# Side-chain swaps in an antibody Fv modelled against a lactose-specific EIIA protein

The target was the lactose-specific EIIA component of a bacterial phosphotransferase system.

Target sequence: MNREEATLLGFEIVAYAGEARSYLLEALKAAEKGDYDKAEALCEEANTSIKEAHKAQTSLLTMEASGDDIEYSVTMMHGQDHLMTTLLLRDLMKHLIELYKRESN

Starting Fv: VH: EVQLVQSGAEVKKPGSSVKVSCKASGYTSELYLVHWVRQAPGQGLEWIGEIFPEFGKTKYNQKFKDRATLTVDKSTSTAYMELSSLRSEDTAVYYCARRPFFPPHSGFDVWGQGTLVTVSS VL: DIQMTQSPSSVSASVGDRVTITCKASQSIGIPLAWYQQKPGKSPKLLIYKGGKLASGVPSRFSDSGSGTDFTLTISSLQPEDFATYFCQQTSTLPLTFGGGTKVEIK

Folding the sequences together gives this model.
Amino acid sequence: MNREEATLLGFEIVAYAGEARSYLLEALKAAEKGDYDKAEALCEEANTSIKEAHKAQTSLLTMEASGDDIEYSVTMMHGQDHLMTTLLLRDLMKHLIELYKRESN
Amino acid sequence: EVQLVQSGAEVKKPGSSVKVSCKASGYTSELYLVHWVRQAPGQGLEWIGEIFPEFGKTKYNQKFKDRATLTVDKSTSTAYMELSSLRSEDTAVYYCARRPFFPPHSGFDVWGQGTLVTVSS
Amino acid sequence: DIQMTQSPSSVSASVGDRVTITCKASQSIGIPLAWYQQKPGKSPKLLIYKGGKLASGVPSRFSDSGSGTDFTLTISSLQPEDFATYFCQQTSTLPLTFGGGTKVEIK
């Protein structure tokens, strides 16, 4: 994989991970207002975006496992950071939404 | 201010090809995709394909894959759509449009003025 | 391919009326949907994208709702400049597909 191809994968990961993060943050805003149905719909949409980011990551892992050389790209590394932090936020979502539910009277 | 300016109207015979240009004017530092869409007289919009100008990467509607070719000239900020083996059903206004690369799934925020292509014997 | 079905095909309305246009996807698209306005002889203009985000310069009387398969564009108080044809577009899955359009006409 040359640098241009790695950079394009990085752009795709950043795009879809960023979209997922935006949906998760909007879900927290919906939960803050007590709209838990909207919060769940936004979390499901975030999962769809995460699946797209994972496809790009999987193609990279497949090439590495087959012994192909992969050129370094700062954008590709940045994409991995976006995906990892977004996955952490997703793992926290259920707990954060429960906290909002407990605070509502 | 970003504008997309397309080439002028064309009259073509069946079986020939047409190449429509789409020049971007105005400054942008953002990454974007260029999409091509057509509209037959009195009808709706039909997506032809997209090109990522930064790397020339293309994706096509399968309906057009064998006849449409999308290219870009980065030095002139001009995208091109070529449609070959023209038929009378290809008579339409052809639009270029763009969307930001980030976020994905955005709508088309800038449109060219359209290029009427008429295919007649 | 995901088929987008708009209804109604036309609406006769007066200035000040509330106008509602619906768009149905043949399968779930989630949230990514865009709405466009097109006047005769002009290119389409983006109104709304990604489930409720207003494009720059679009008045707040335009709004949308829905997700999954059923979507609605609402013009809360129709203005003289709103007489046009409106299209939905699913932005979720390639090939991108548009609804057939809804013409909003003066009554």

The site lay on target helices and comprised one stretch from E4 to E26 and another holding A41, L42 and E45. It mixed nonpolar and aromatic side chains, including L8, F11, V14, A15, Y16 and Y23, with several glutamates. All structures and outcomes described here were predicted by computation, and none was measured.

Binder residues carry the prefix HC (heavy chain) or LC (light chain), while target residues have none. Numbering runs sequentially along each chain. Each variant was built on and compared with the working design, the best up to that point.

## Variant 1: HC F55->N and LC I31->F

This variant put a small amide in CDR-H2 and an aromatic ring in CDR-L1. The starting Fv could not be placed reliably on the target, so the original residues had no assignable contacts. The modelled interface deteriorated. The variant's placement was also uncertain, leaving no structural explanation.

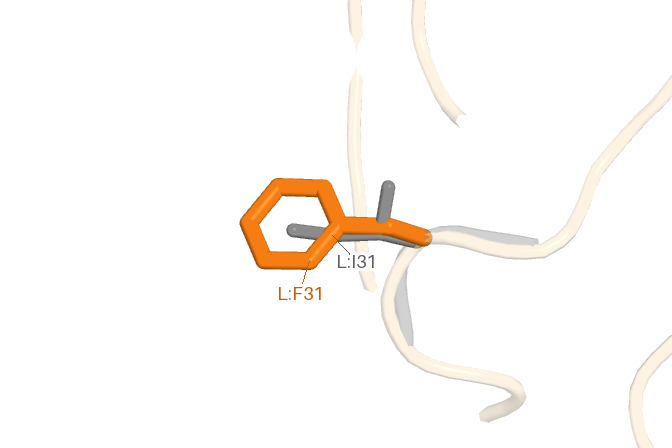
LC I31->F is shown with the old binder laid onto the new pose, the old side chain gray and the new one orange; target residues, blue in the close-ups, are here too distant to be drawn. Throughout, dashed lines are the polar contacts of just the one model drawn; the text counts only contacts that most of the models share.

## Variant 2: LC P32->F and LC K50->R

A CDR-L1 proline became phenylalanine and a CDR-L2 lysine became arginine, neither having known partners. Together the swaps worsened the modelled interface, and no dependable pose emerged.

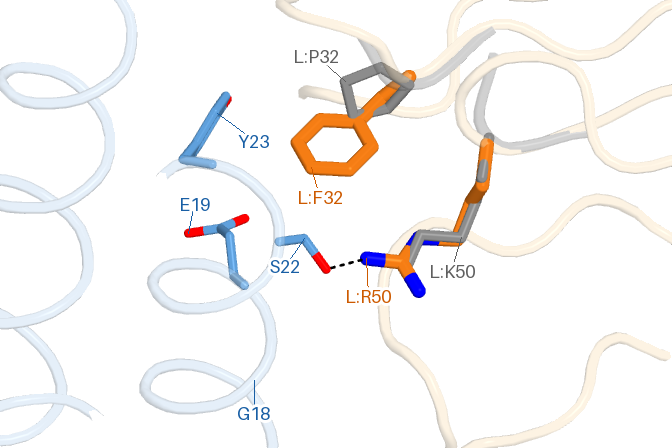
LC P32->F and LC K50->R appear with G18, E19, S22 and Y23, the old binder laid onto the new pose.

## Variant 3: HC F102->W

In CDR-H3, a phenylalanine with undefined contacts was enlarged to tryptophan. The modelled interface deteriorated. The indole may have been too bulky, although the pose was too uncertain to confirm this.

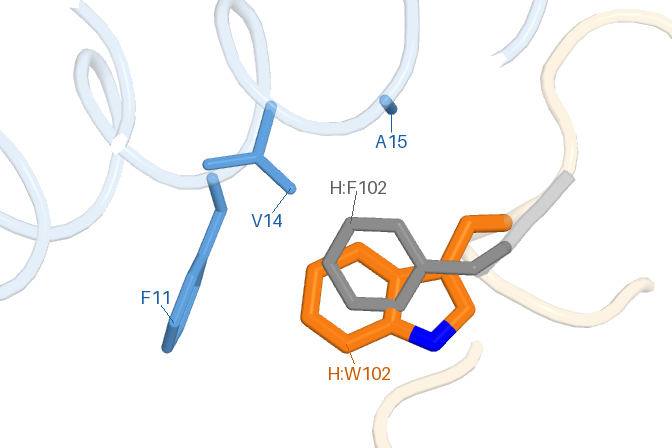
HC F102->W is shown beside F11, V14 and A15.

## Variant 4: HC L31->F and HC F52->M

These swaps added a ring to CDR-H1 and removed one from CDR-H2, at positions without established contacts. A poorer modelled interface resulted. Both changes preserved hydrophobic character, and the unsettled pose offered no reason for the decline.

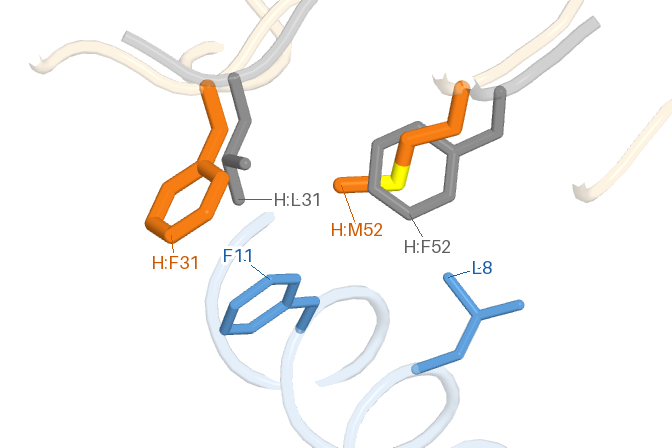
HC L31->F and HC F52->M are drawn with L8 and F11.

## Variant 5: HC F101->Y and HC P104->K

CDR-H3, its contacts still undefined, received a hydroxyl on one ring and a lysine in place of a proline. The modelled interface deteriorated, again without a trustworthy pose, and the two effects could not be separated.

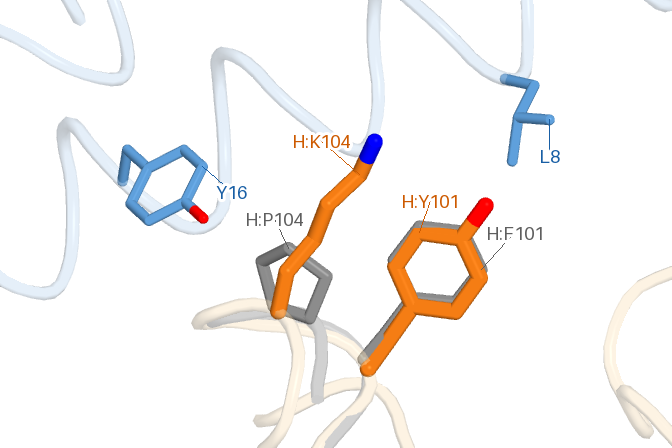
HC F101->Y and HC P104->K appear with L8 and Y16, the old binder laid onto the new pose.

## Variant 6: HC F55->L

Leucine replaced a CDR-H2 phenylalanine whose partners were unknown. This swap alone made the modelled interface worse. Placement stayed unreliable, but the result suggested that hydrophobicity was not enough at this position.

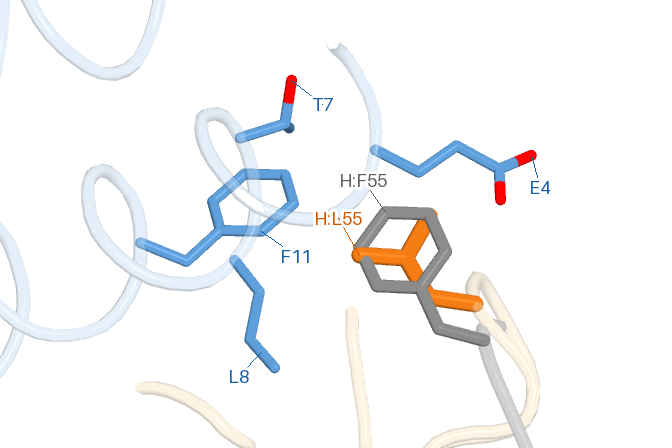
HC F55->L is shown with E4, T7, L8 and F11.

## Variant 7: HC L31->F and HC P104->L

Larger hydrophobic residues entered CDR-H1 and CDR-H3, where no contacts could yet be assigned. The modelled interface deteriorated, with no clear pose to explain why. The starting Fv remained the working design.

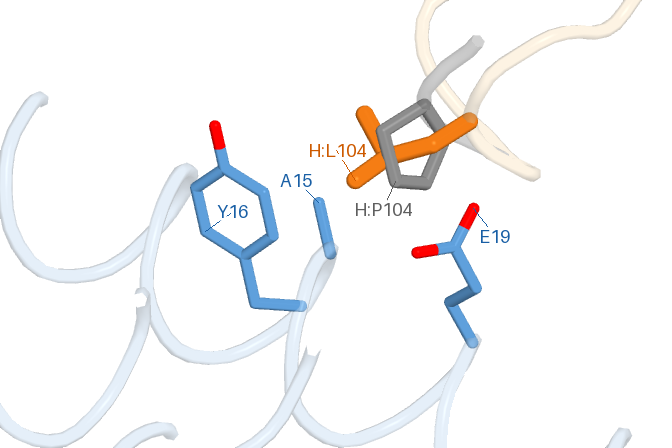
HC P104->L is drawn beside A15, Y16 and E19.

## Variant 8: HC F52->L and HC E54->D

Two CDR-H2 side chains without known contacts were made smaller, one remaining hydrophobic and the other acidic. The modelled interface improved, and both swaps were carried forward. The Fv now took a definable pose, with HC L52 grazing L8 and HC D54 just reaching E4. Such marginal contacts hardly explained the gain; reduced bulk may have let the loop settle against the helix, though neither swap was tested alone.

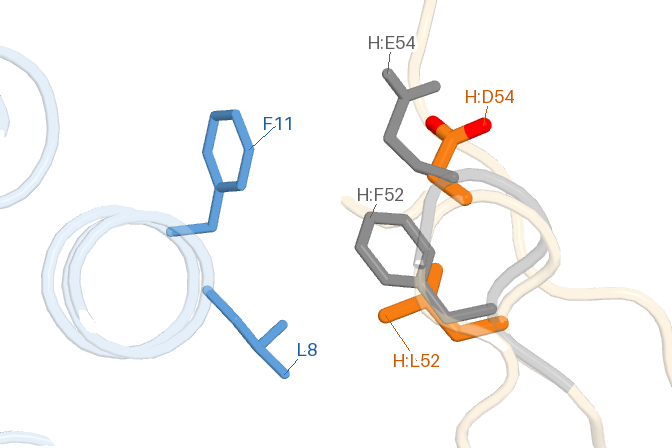
HC F52->L and HC E54->D are shown with L8 and F11.

## Variant 9: HC P103->E

Glutamate replaced a CDR-H3 proline that had no persistent contact with the target. An improved modelled interface made this the working design. HC E103 also lacked a steady partner, but packing appeared between HC F101 and L8, HC H105 and E19, and LC P32 and E45. The effect was probably indirect, perhaps because removing proline's backbone constraint let neighbouring residues fit better.

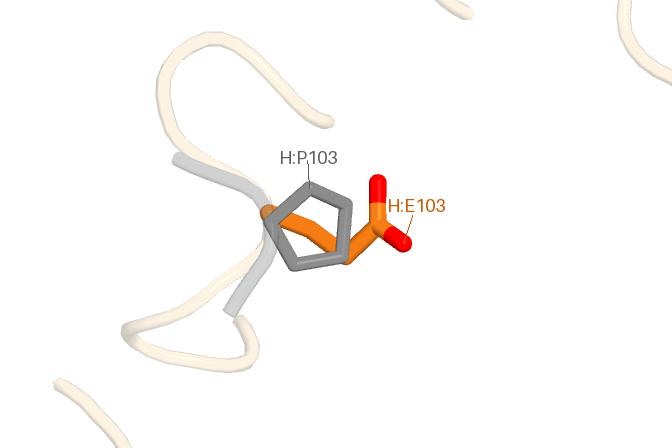
HC P103->E is shown with no target residue near enough to be drawn.

## Variant 10: HC F55->L and HC P104->A

Leucine replaced HC F55, which lay against E4, L8 and F11, and alanine replaced HC P104, which rested on A15, Y16 and E19. The modelled interface deteriorated sharply. The alanine kept the proline's partners, whereas the leucine lost E4. Elsewhere, HC F101 left L8 and LC P32 left E45, although LC I31 gained Y23. A smaller packing surface and a looser CDR-H3 could both have contributed.

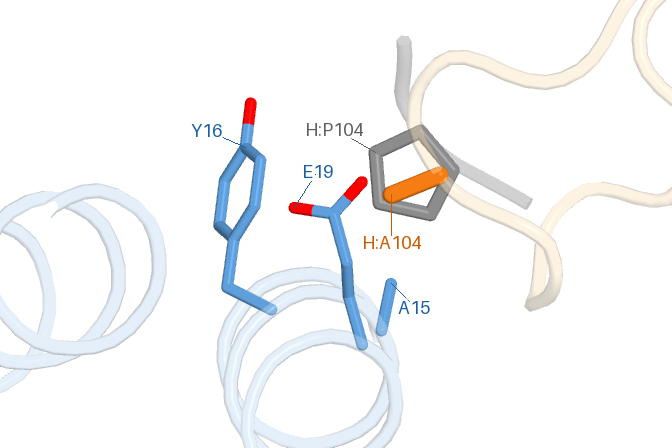
HC P104->A appears with A15, Y16 and E19.

## Variant 11: HC F55->I

The ring spanning E4, L8 and F11 was exchanged for isoleucine. A large deterioration of the modelled interface followed. HC I55 retained only L8, suggesting that a short, branched side chain could not cover the patch as a flat ring did. This agreed with the decline seen for leucine alone.

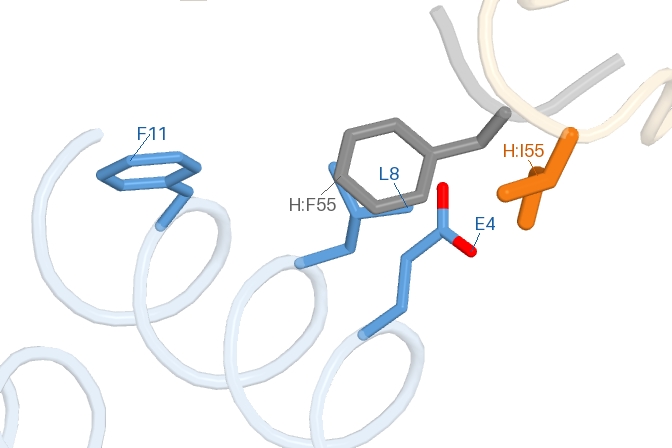
HC F55->I is drawn with E4, L8 and F11.

## Variant 12: HC H105->K

Lysine replaced the CDR-H3 histidine that packed against Y16 and E19 and hydrogen-bonded to the latter. The modelled interface deteriorated. HC K105 still touched E19 and made a backbone hydrogen bond with it, but lost Y16. LC K50 also lost its salt bridge to E19 and its packing against E19 and Y23. A second positive charge near that glutamate may have displaced its existing partner.

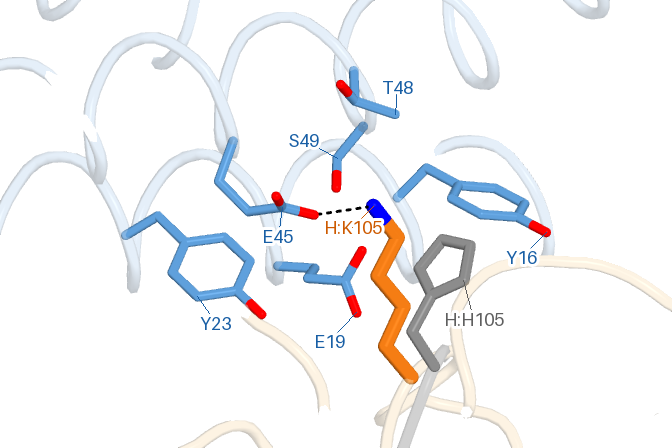
HC H105->K is shown among Y16, E19, Y23, E45, T48 and S49.

## Variant 13: HC K57->T and HC P100->K

HC K57 in CDR-H2, which leaned on L8, became threonine, while HC P100 in CDR-H3, which had no lasting target contact, became lysine. The modelled interface improved, and the working design took on both swaps. HC T57 only brushed L8, and HC K100 found no steady partner. Direct contacts thus did not account for the gain, which may have reflected altered loop conformation.

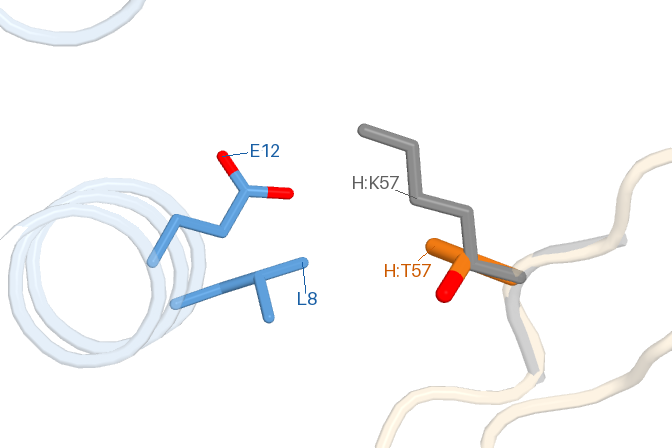
HC K57->T appears beside L8 and E12.

## Variant 14: HC D54->E and HC F101->L

HC D54, in marginal contact with E4, returned to glutamate, and leucine replaced HC F101, which covered F11, E12 and A15. The modelled interface became much worse. HC E54 had no steady contact and HC L101 kept only F11, while HC F55 picked up T7. Lost aromatic coverage was a plausible cause, but the longer acid may have shared in it.

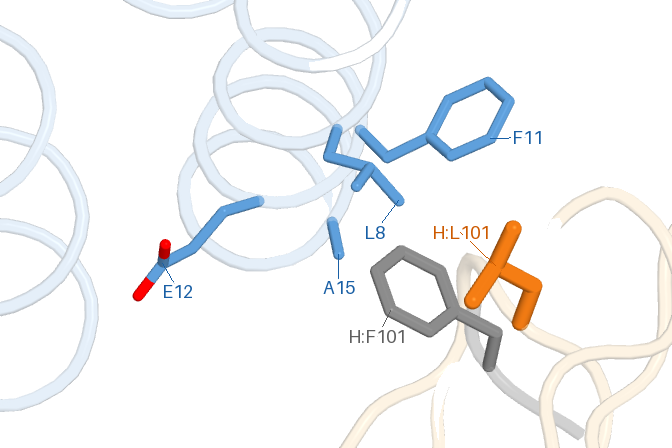
HC F101->L is shown with L8, F11, E12 and A15.

## Variant 15: HC P104->R

Arginine took the place of the proline lying on A15, Y16 and E19. The modelled interface deteriorated markedly. HC R104 kept those partners and added a hydrogen bond to Y16, yet LC P32 lost E45. Since every variant replacing this proline fared worse, its compact, rigid ring probably mattered more than an extra polar contact.

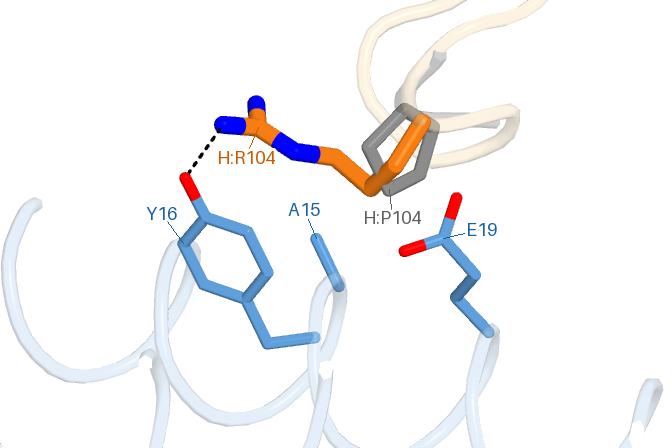
HC P104->R is drawn against A15, Y16 and E19.

## Variant 16: HC L52->F and HC H105->R

HC L52, which skimmed L8, reverted to phenylalanine, and arginine replaced HC H105 at Y16 and E19. With this pair, the modelled interface deteriorated. HC F52 packed against L8, and HC R105 formed salt bridges with E19 and E45 and a hydrogen bond to S49. Like lysine, however, arginine gave up the packing on Y16. That loss, or the restored CDR-H2 bulk, may have outweighed the new interactions.

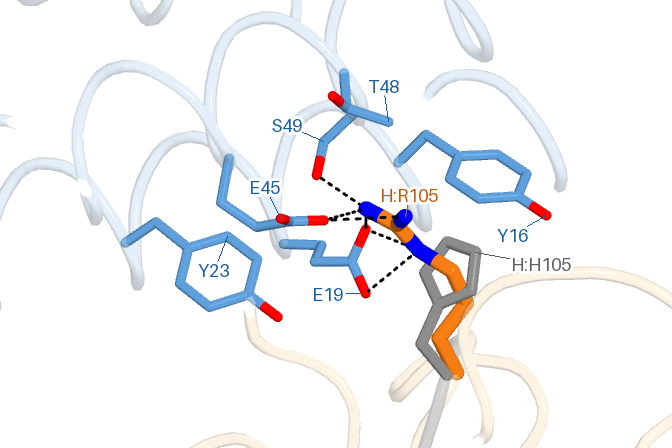
HC H105->R appears among Y16, E19, Y23, E45, T48 and S49.

## Variant 17: HC L52->D and HC F55->N

Polar residues replaced HC L52, at the edge of L8, and HC F55, on E4, L8 and F11. The modelled interface deteriorated severely, and the Fv could no longer be placed with confidence. An acid and an amide are costly to strip of water and were probably poor partners for L8 and F11.

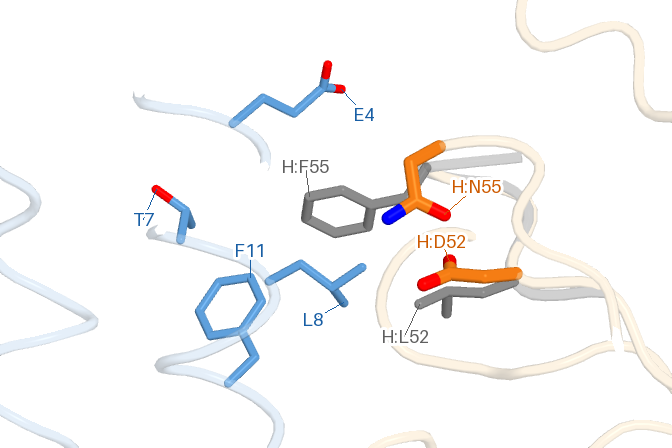
HC L52->D and HC F55->N are shown with E4, T7, L8 and F11, the variant laid onto the earlier design's pose.

## The final design

Variant 13 ranked highest overall, carrying HC F52->L, HC E54->D, HC K57->T, HC P100->K and HC P103->E with an unchanged light chain. Its modelled interface was greatly improved over the start, although predicted with only moderate confidence.

Final Fv: VH: EVQLVQSGAEVKKPGSSVKVSCKASGYTSELYLVHWVRQAPGQGLEWIGEILPDFGTTKYNQKFKDRATLTVDKSTSTAYMELSSLRSEDTAVYYCARRKFFEPHSGFDVWGQGTLVTVSS VL: DIQMTQSPSSVSASVGDRVTITCKASQSIGIPLAWYQQKPGKSPKLLIYKGGKLASGVPSRFSDSGSGTDFTLTISSLQPEDFATYFCQQTSTLPLTFGGGTKVEIK

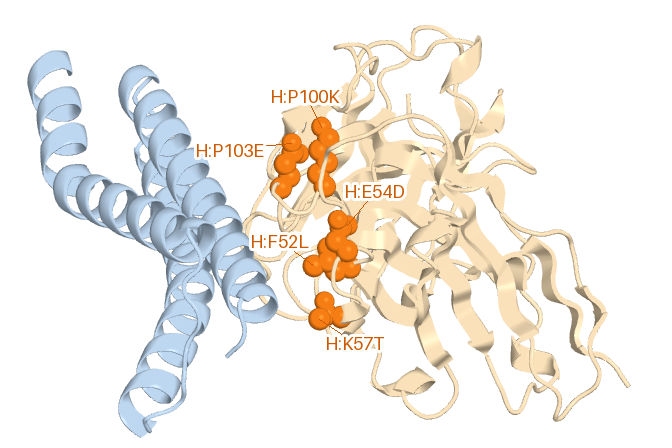
The final complex is shown with the target pale blue, the binder pale orange and side chains differing from the start as orange spheres.

## What the predictions favored

The predictions favored aromatic coverage of the target's nonpolar patch: HC F55 on E4, L8 and F11, HC F101 on F11, E12 and A15, and HC F102 on F11, V14 and A15, supported by HC L31 on F11. Further along, they favored compact HC P104 against A15, Y16 and E19, and HC H105, which combined packing on Y16 with a hydrogen bond to E19.

The light chain met the acidic remainder of the site, with salt bridges from LC K50 to E19 and LC K53 to E26. LC I31 packed against L42 and E45, making a backbone hydrogen bond to the latter, and LC P32 also touched E45. None of these positions was varied alone, so their preferences were less certain.

The retained swaps all lay at positions with little or no final target contact, giving smaller side chains around HC F55 and removing prolines at HC positions 100 and 103. The predictions disfavored aliphatic or polar replacements for HC F55, tryptophan for HC F102, any tested substitute for HC P104, and long cations in place of HC H105. Variants altering HC F101 also fared worse, though always alongside a second swap. In these models, added hydrogen bonds and salt bridges did not make up for disturbing the ring-shaped side chains packed along the helix.